# Reading an antibody interface on a competence-specific genes regulator

The starting design was an antibody Fv modelled around an exposed loop and the neighbouring strands of its target, the competence-specific genes regulator from Gammaproteobacteria. All structures and binding changes here were predicted and scored by computer, with nothing measured in the lab.

Target: MSDFSDFLREQFSHLGDVSVRRMFGGAGLFCDGLMFALVADEVVYLKVDDHNRAAFEEKELEPFVYQRKAQPVTLSYHRAPEEIFDDPDAARYWGRLALDAAVRGRKT

Starting design: VH: EVQLVQSGAEVKKPGASVKVSCKASGYTITSYITHWVRQAPGQGLEWIGGIYLGIDLLKYRQKFQGRVTMTADTSTSTVYMELSSLRSEDTAVYYCARNSYIESGGYSTELLGVWGQGTLVTVSS VL: DVQVTQSPSSLSASVGDRVTITCRSSQSLLDILGHYLLSWYLHKPGKAPQLLIYEASNRLSGVPDRFSGSGSGTDFTLTISSLQPEDFATYYCMQDRKNPYTFGQGTKVEIK

In silico complex, binder last:
């Protein structure tokens, strides 16, 4: 078990049953089967949509970018603010923003 | 039972394209990552790339820049890898592989545990 | 790219011998989640690769206990404690700590 994996699950436990699933050398964070965060290159990114994007842009939180056919592609995930790691109220607020975006993006 | 069944062998001329299919059964392809690995004659294994449909995340080995496309058709549970501008050195057996998860206490480790049977692509003039 | 280099490139051994294959990575394979992201595969001609060991030392269910993995950081070892006739194959290490995922060049194990 990874101590950091346990830490992330605890920090976001207010959302519900949080699990960590490894992928592409990093991880995804899931709540009730919905991915609301990813970990890549030691950075935590939170799910963003048009509803919550302004909060991330106000804090200048950078999007996740990767190369596809030598073209940069932006995913709808932005860096989490650092306070999520040491402030439970911040973790609750930003985690809820991310999960709500994931819920809005699921197909019904 | 989880299975990956690939399309049959292909013979192509240099400059053409090939599209290899990987039909999945026993699981939902949007919940897992499909990887592509190849082996040229007399060579070792080479990772090409992978696709996670759940968040539309793709990764490619840089040497395939601009030449590889991975797509899927969820209605047929099939993942595709297309390699364009083929060269003789692209002659290889191409494998699809699904990641597998081993769960432990809210953590799932990734491994490449389920593989297709392989598709021979021969590029010759 | 992270390079992984295997040693030896090939070897010959008798049934019952202890076989050791090493894999060295150009950088640490320890990730932020505390795992060494190195795996070992067996590959026979005409067959798909078969996973043996994941996260450096964990044997996949169904893999005989004569196979074991060890190591940390950049140095990893696959050991076959008592070689069997069915163990004739090429063995690959693979790192998935960084993209692109990379394989070692392979170690061909031949039975005398």
């Amino acid at each position: 078990m990874s101590d950091f994996s346990d830490f992330l699950r605890e920090q976001f436990s207010h959302l519900g049953d949080v699990s960590v699933r490894r992928m592409f050398g990093g991880a995804g964070l899931f709540c009730d089967g919905l991915m609301f965060a990813l970990v890549a290159d030691e950075v935590v990114y939170l799910k963003v949509d048009d509803h919550n994007r302004a909060a991330f842009e106000e804090k200048e939180l950078e999007p996740f970018v990767y190369q596809r056919k030598a073209q940069p592609v932006t995913l709808s995930y932005h860096r989490a603010p650092e306070e999520i790691f040491d402030d439970p109220d911040a973790a609750r607020y930003w985690g809820r923003l991310a999960l709500d975006a994931a819920v809005r993006g699921r197909k019904t | 039972e989880v299975q990956l069944v690939q399309s049959g062998a292909e013979v192509k001329k240099p400059g053409a394209s090939v599209k290899v299919s990987c039909k999945a059964s026993g699981y939902t392809i949007t919940s897992y990552i499909t990887h592509w690995v190849r082996q040229a004659p007399g060579q070792g294994l080479e990772w090409i790339g992978g696709i996670y449909l759940g968040i539309d995340l793709l990764k490619y080995r840089q040497k395939f820049q601009g030449r590889v496309t991975m797509t899927a058709d969820t209605s047929t549970s099939t993942v595709y890898m297309e390699l364009s501008s083929l060269r003789s050195e692209d002659t290889a057996v191409y494998y699809c592989a699904r990641n597998s998860y081993i769960e432990s206490g809210g953590y799932s480790t990734e491994l490449l545990g389920v593989w297709g049977q392989g598709t021979l692509v021969t590029v010759s003039s | 790219d992270v390079q992984v280099t295997q040693s030896p490139s090939s070897l010959s051994a008798s049934v019952g011998d202890r076989v050791t294959i090493t894999c060295r990575s150009s950088q640490s394979l320890l990730d932020i989640l505390g795992h060494y992201l190195l795996s070992w595969y067996l590959h026979k001609p005409g067959k798909a690769p078969q996973l043996l060991i994941y996260e450096a030392s964990n044997r996949l269910s169904g893999v005989p206990d004569r196979f074991s993995g060890s190591g940390s950081g950049t140095d990893f070892t696959l050991t076959i404690s008592s070689l069997q006739p069915e163990d004739f194959a090429t063995y690959y290490c693979m790192q998935d700590r960084k993209n692109p995922y990379t394989f070692g060049q392979g170690t061909k194990v031949e039975i005398k």

H: and L: mark the antibody's heavy and light chains, each numbered sequentially; target residues have no prefix.

The target's Phe24 sat among H:Ile33, H:His35, H:Leu57, H:Lys59 and L:Tyr101, with Met23 against H:Tyr52. CDR-H3 formed backbone hydrogen bonds along the strand from Val20 to Arg22, and L:Asp31 made a salt bridge to Arg22. CDR-L1 covered the helix carrying Phe4 and Ser5, while CDR-H2 lay across Met35, Tyr66, Arg68, Leu75 and Tyr77. Each variant was built on, and compared with, the best design so far, called the working design.

## CDR-L1 and the N-terminal helix

L:L33F was superior by the score and became the working design. Leucine had rested on Phe4 and Ser5. Phenylalanine kept both, reached Val20 and Ala27, and added a backbone hydrogen bond to Ser2. The larger ring probably filled the nonpolar space between helix and strands better, outweighing a lost hydrogen bond from H:Tyr101 to the Arg22 backbone.

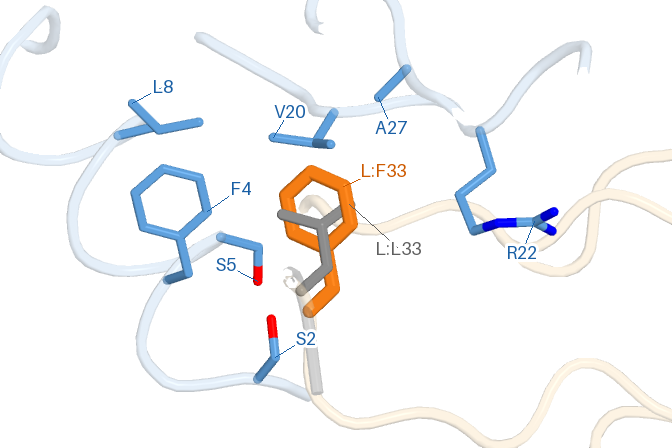
L:L33F is shown with the old side chain in gray, the new one in orange, and target residues including Phe4, Ser5, Val20 and Ala27 in blue. Dashes in these pictures mark polar contacts in a single prediction; the description keeps to bonds found in a majority of the models.

Next door, L:G34Y made no real difference and was not kept. Glycine had only grazed Ser2, whereas tyrosine lay against Asp3. Covering this polar residue apparently offered little.

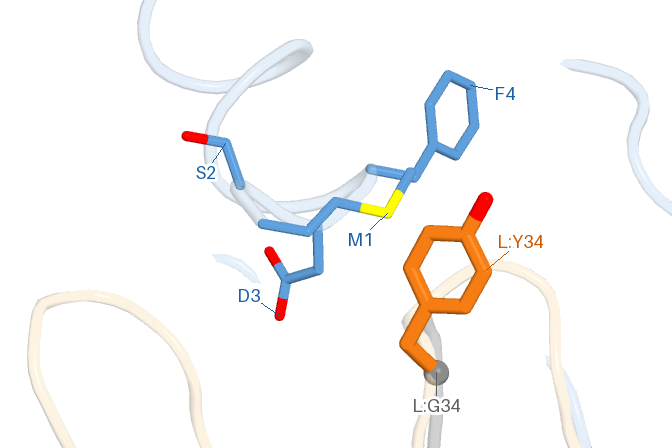
L:G34Y is shown beside the target's Met1 through Phe4.

## Around Met23, Phe24 and Arg68

The pair H:Y52R and L:Y101W was far inferior by the score. In CDR-H2, arginine gave up tyrosine's packing against Met23 and merely skimmed that hydrophobic patch. In CDR-L3, tryptophan still met Phe24 but lost the hydrogen bond to its backbone. H:Ile55 also left Tyr77, and gains such as a salt bridge from H:Glu103 to Arg21 did not compensate. Either replacement could have contributed.

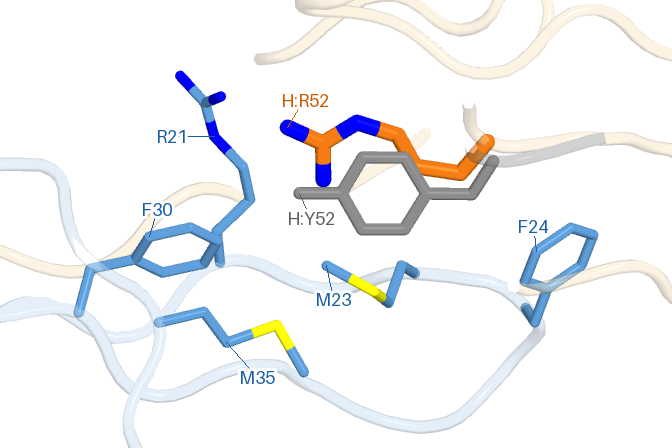
H:Y52R is shown with Arg21, Met23, Phe24, Phe30 and Met35.

Combining H:D56R with H:Y107N gave an inferior score. Arginine in CDR-H2 kept a backbone hydrogen bond to Tyr66 but lost the one to Arg68, whose charge may have repelled it. In CDR-H3, asparagine traded tyrosine's contact with Val20 and Arg22 for hydrogen bonds to Asp6 and Arg9, possibly a poor exchange for a broad ring. The two effects could not be separated.

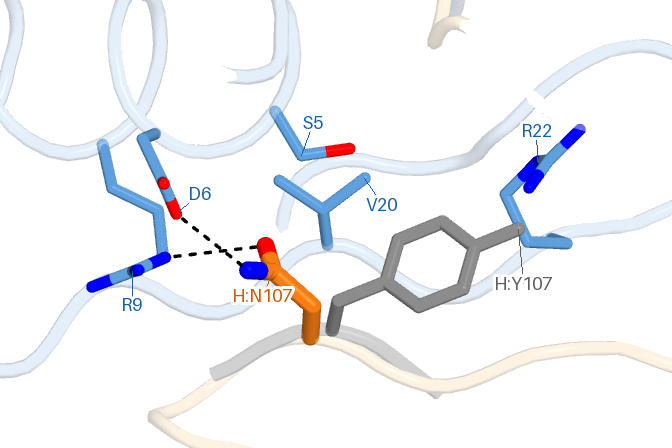
H:Y107N is shown among Ser5, Asp6, Arg9, Val20 and Arg22.

## CDR-H3 along the target strand

H:Y101E scored level with the working design and was set aside. Packing against Arg21 became a salt bridge, and H:Ser31 gained a backbone hydrogen bond to the same arginine. Arginine can partner either a ring or a carboxylate, and here the two seemed comparable.

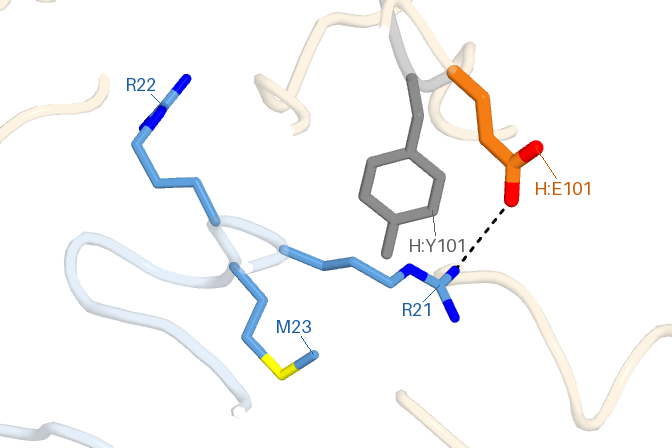
H:Y101E is shown next to Arg21, Arg22 and Met23.

With H:G105Q, the score was essentially unchanged, so glycine stayed. Both residues hydrogen-bonded to Arg9 through the backbone, and the glutamine side chain found no partner.

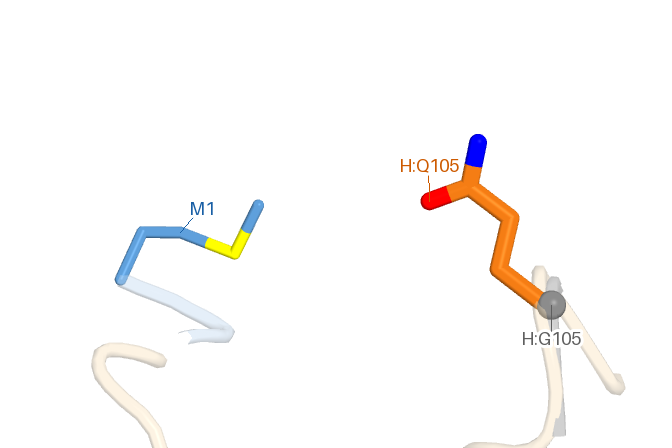
H:G105Q is shown with the target's Met1.

H:T109Y was neither superior nor inferior and was not adopted. Tyrosine, like threonine, only brushed Arg22. Nearby, H:Tyr107 gained a hydrogen bond to Arg22 and H:Glu110 reached Met23, without evident benefit.

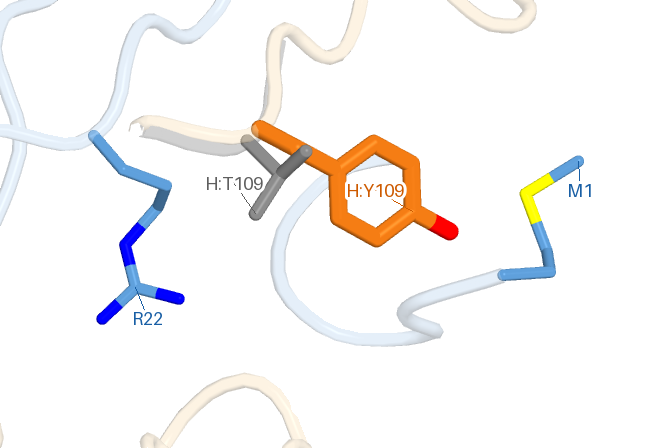
H:T109Y is shown with Met1 and Arg22.

H:G105H tied with the working design and was dropped. The backbone bond to Arg9 persisted, as it had with glutamine, suggesting that side-chain identity mattered little here.

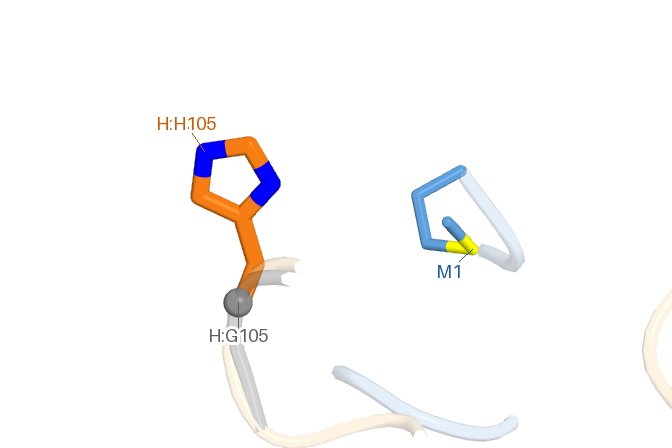
H:G105H is drawn alongside the target's Met1.

## CDR-H2 from Met23 to Lys69

By the score, H:Y52D was inferior. Aspartate scarcely reached Met23 or Phe24, and H:Ile55 again lost Tyr77. Both charged replacements at this position had given up the Met23 packing, and this one came alone. The likely explanation was that tyrosine both covered the methionine and helped position its own loop.

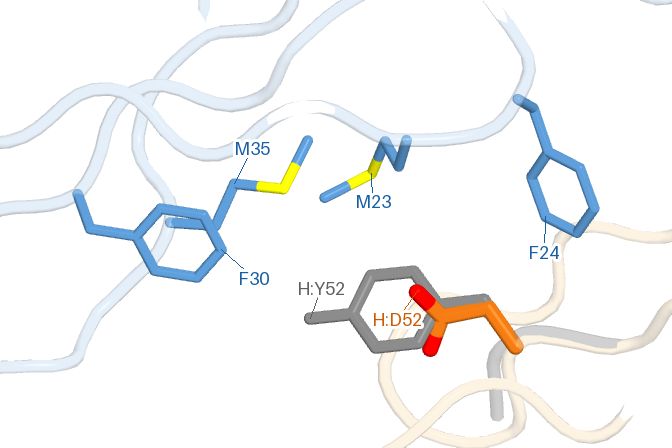
H:Y52D is shown with Met23, Phe24, Phe30 and Met35.

H:I55M also proved inferior. Methionine touched Met35 and Tyr77 just as isoleucine had, so the contacts did not explain the result. A flexible chain may have fitted less well than a compact, branched one.

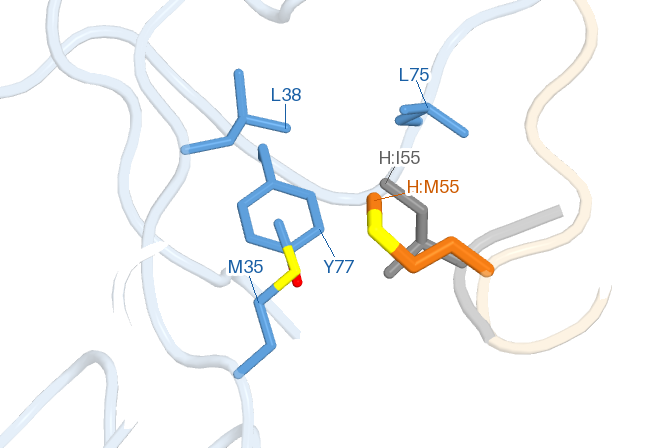
H:I55M is shown among Met35, Leu38, Leu75 and Tyr77.

H:L58I earned a superior score and joined L:L33F in the working design. Isoleucine preserved the backbone hydrogen bond to Tyr66 and the contact with Arg68. Elsewhere, the framework residue H:Val68 gained a backbone hydrogen bond to Lys69, while H:Glu110 lost its bond to the Phe24 backbone. Branching closer to the main chain favors an extended conformation, which may have seated this stretch better.

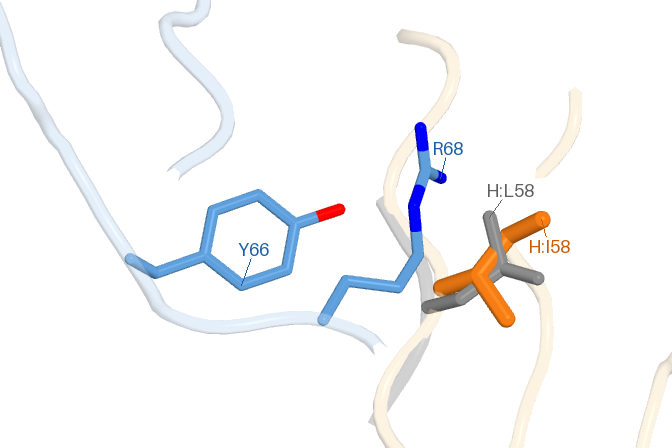
H:L58I is shown beside Tyr66 and Arg68.

## The surroundings of Arg22 and Phe24

Together, H:I51F and L:L37Q left the score about where it was, and neither was retained. The CDR-H2 position remained at the fringe of Phe24, and glutamine in CDR-L1 leaned on Arg22 as leucine had. L:Phe33 picked up Arg22, but the heavy chain lost some contact with Tyr66 and Lys69, so the shifts may have cancelled.

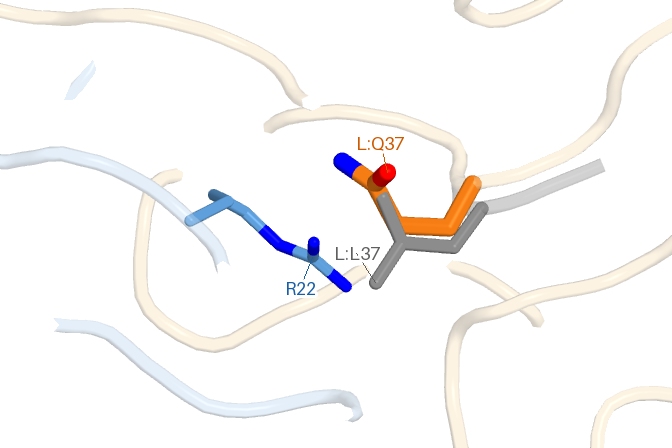
L:L37Q is shown with the target's Arg22.

The variant carrying H:T109P and L:N99T was superior by the score, and both replacements were carried forward. In CDR-H3, threonine had lacked a steady contact, and proline only just reached Arg22. In CDR-L3, the new threonine stayed against Phe24 but lacked asparagine's hydrogen bond to its backbone. H:Tyr107 gained contact with Ser5 and L:Phe33 with Arg22, while H:Ser108 lost Arg21 and L:Asp96 lost a backbone bond to Arg22. Proline may have stiffened its loop, or threonine may have suited Phe24 better; neither was tested alone.

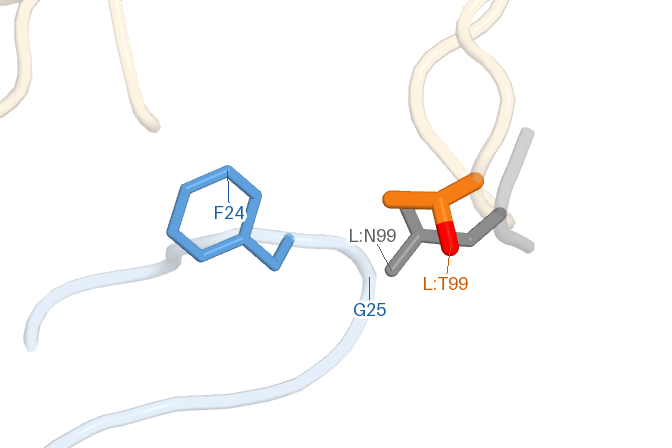
L:N99T is shown next to Phe24 and Gly25.

H:K59N with L:T99I produced no appreciable change, and the working design stood. Both positions kept their contact with Phe24. H:Trp47 joined them, but L:Arg97 came close to the similarly charged Arg22, perhaps offsetting that gain.

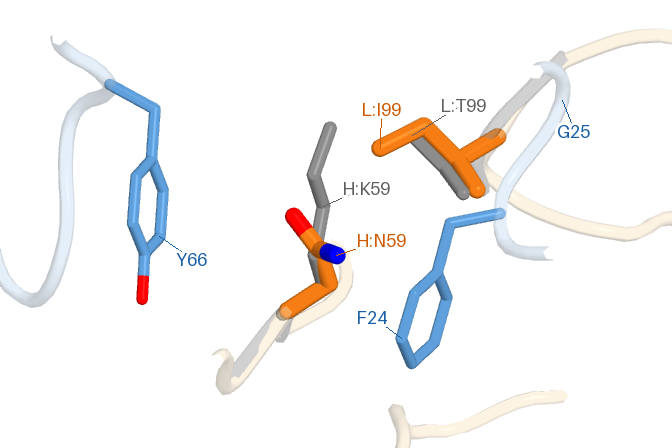
H:K59N and L:T99I are shown with Phe24, Gly25 and Tyr66.

## CDR-H2 beside Arg68

H:D56L came out even and was not taken up. Aspartate had made a salt bridge and a backbone hydrogen bond to Arg68, whereas leucine made only glancing contact with Tyr66, Arg68 and Leu75. Those bonds therefore seemed dispensable. The earlier decline with H:D56R and H:Y107N more plausibly reflected the added positive charge or the missing tyrosine than the loss of aspartate itself.

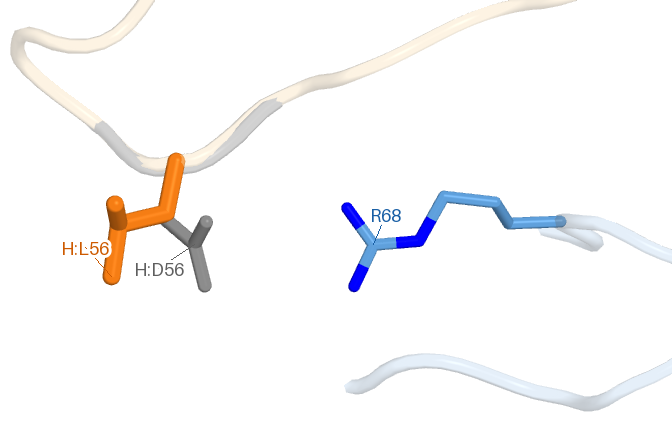
H:D56L is shown beside the target's Arg68.

## The interface as a whole

The best design combined L:L33F, H:L58I, H:T109P and L:N99T. It was far superior to the start by the score, and its interface was predicted with confidence.

Final design: VH: EVQLVQSGAEVKKPGASVKVSCKASGYTITSYITHWVRQAPGQGLEWIGGIYLGIDLIKYRQKFQGRVTMTADTSTSTVYMELSSLRSEDTAVYYCARNSYIESGGYSPELLGVWGQGTLVTVSS VL: DVQVTQSPSSLSASVGDRVTITCRSSQSLLDIFGHYLLSWYLHKPGKAPQLLIYEASNRLSGVPDRFSGSGSGTDFTLTISSLQPEDFATYYCMQDRKTPYTFGQGTKVEIK

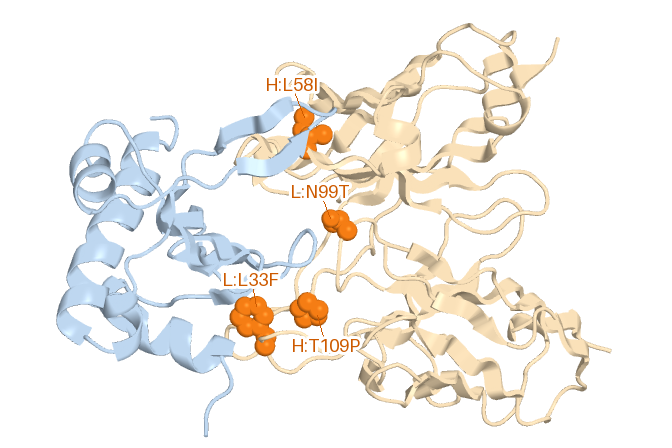
The final complex is shown with the target in pale blue, the antibody in pale orange, and the side chains that differ from the start as orange spheres.

The predictions favored a binder that enclosed Met23 and Phe24 with largely aromatic and aliphatic side chains, including H:Ile33, H:Tyr52, H:Leu57 and L:Tyr101. Along the adjoining strand, they favored keeping the backbone pairing of H:Gly106 and H:Ser108, with H:Tyr107 over Val20 and L:Asp31 opposite Arg22. The preferred flanks had an aromatic ring at L:33 and branched isoleucines at H:55 and H:58, while proline at H:109 and threonine at L:99 were supported only as a pair.

Extra bulk at L:34, H:105 or H:109 brought no predicted gain in binding, and neither did a new salt bridge to Arg21. The changes to avoid were a charge at H:52, methionine at H:55 and, on the weaker evidence of paired replacements, tryptophan at L:101, arginine at H:56 and asparagine at H:107.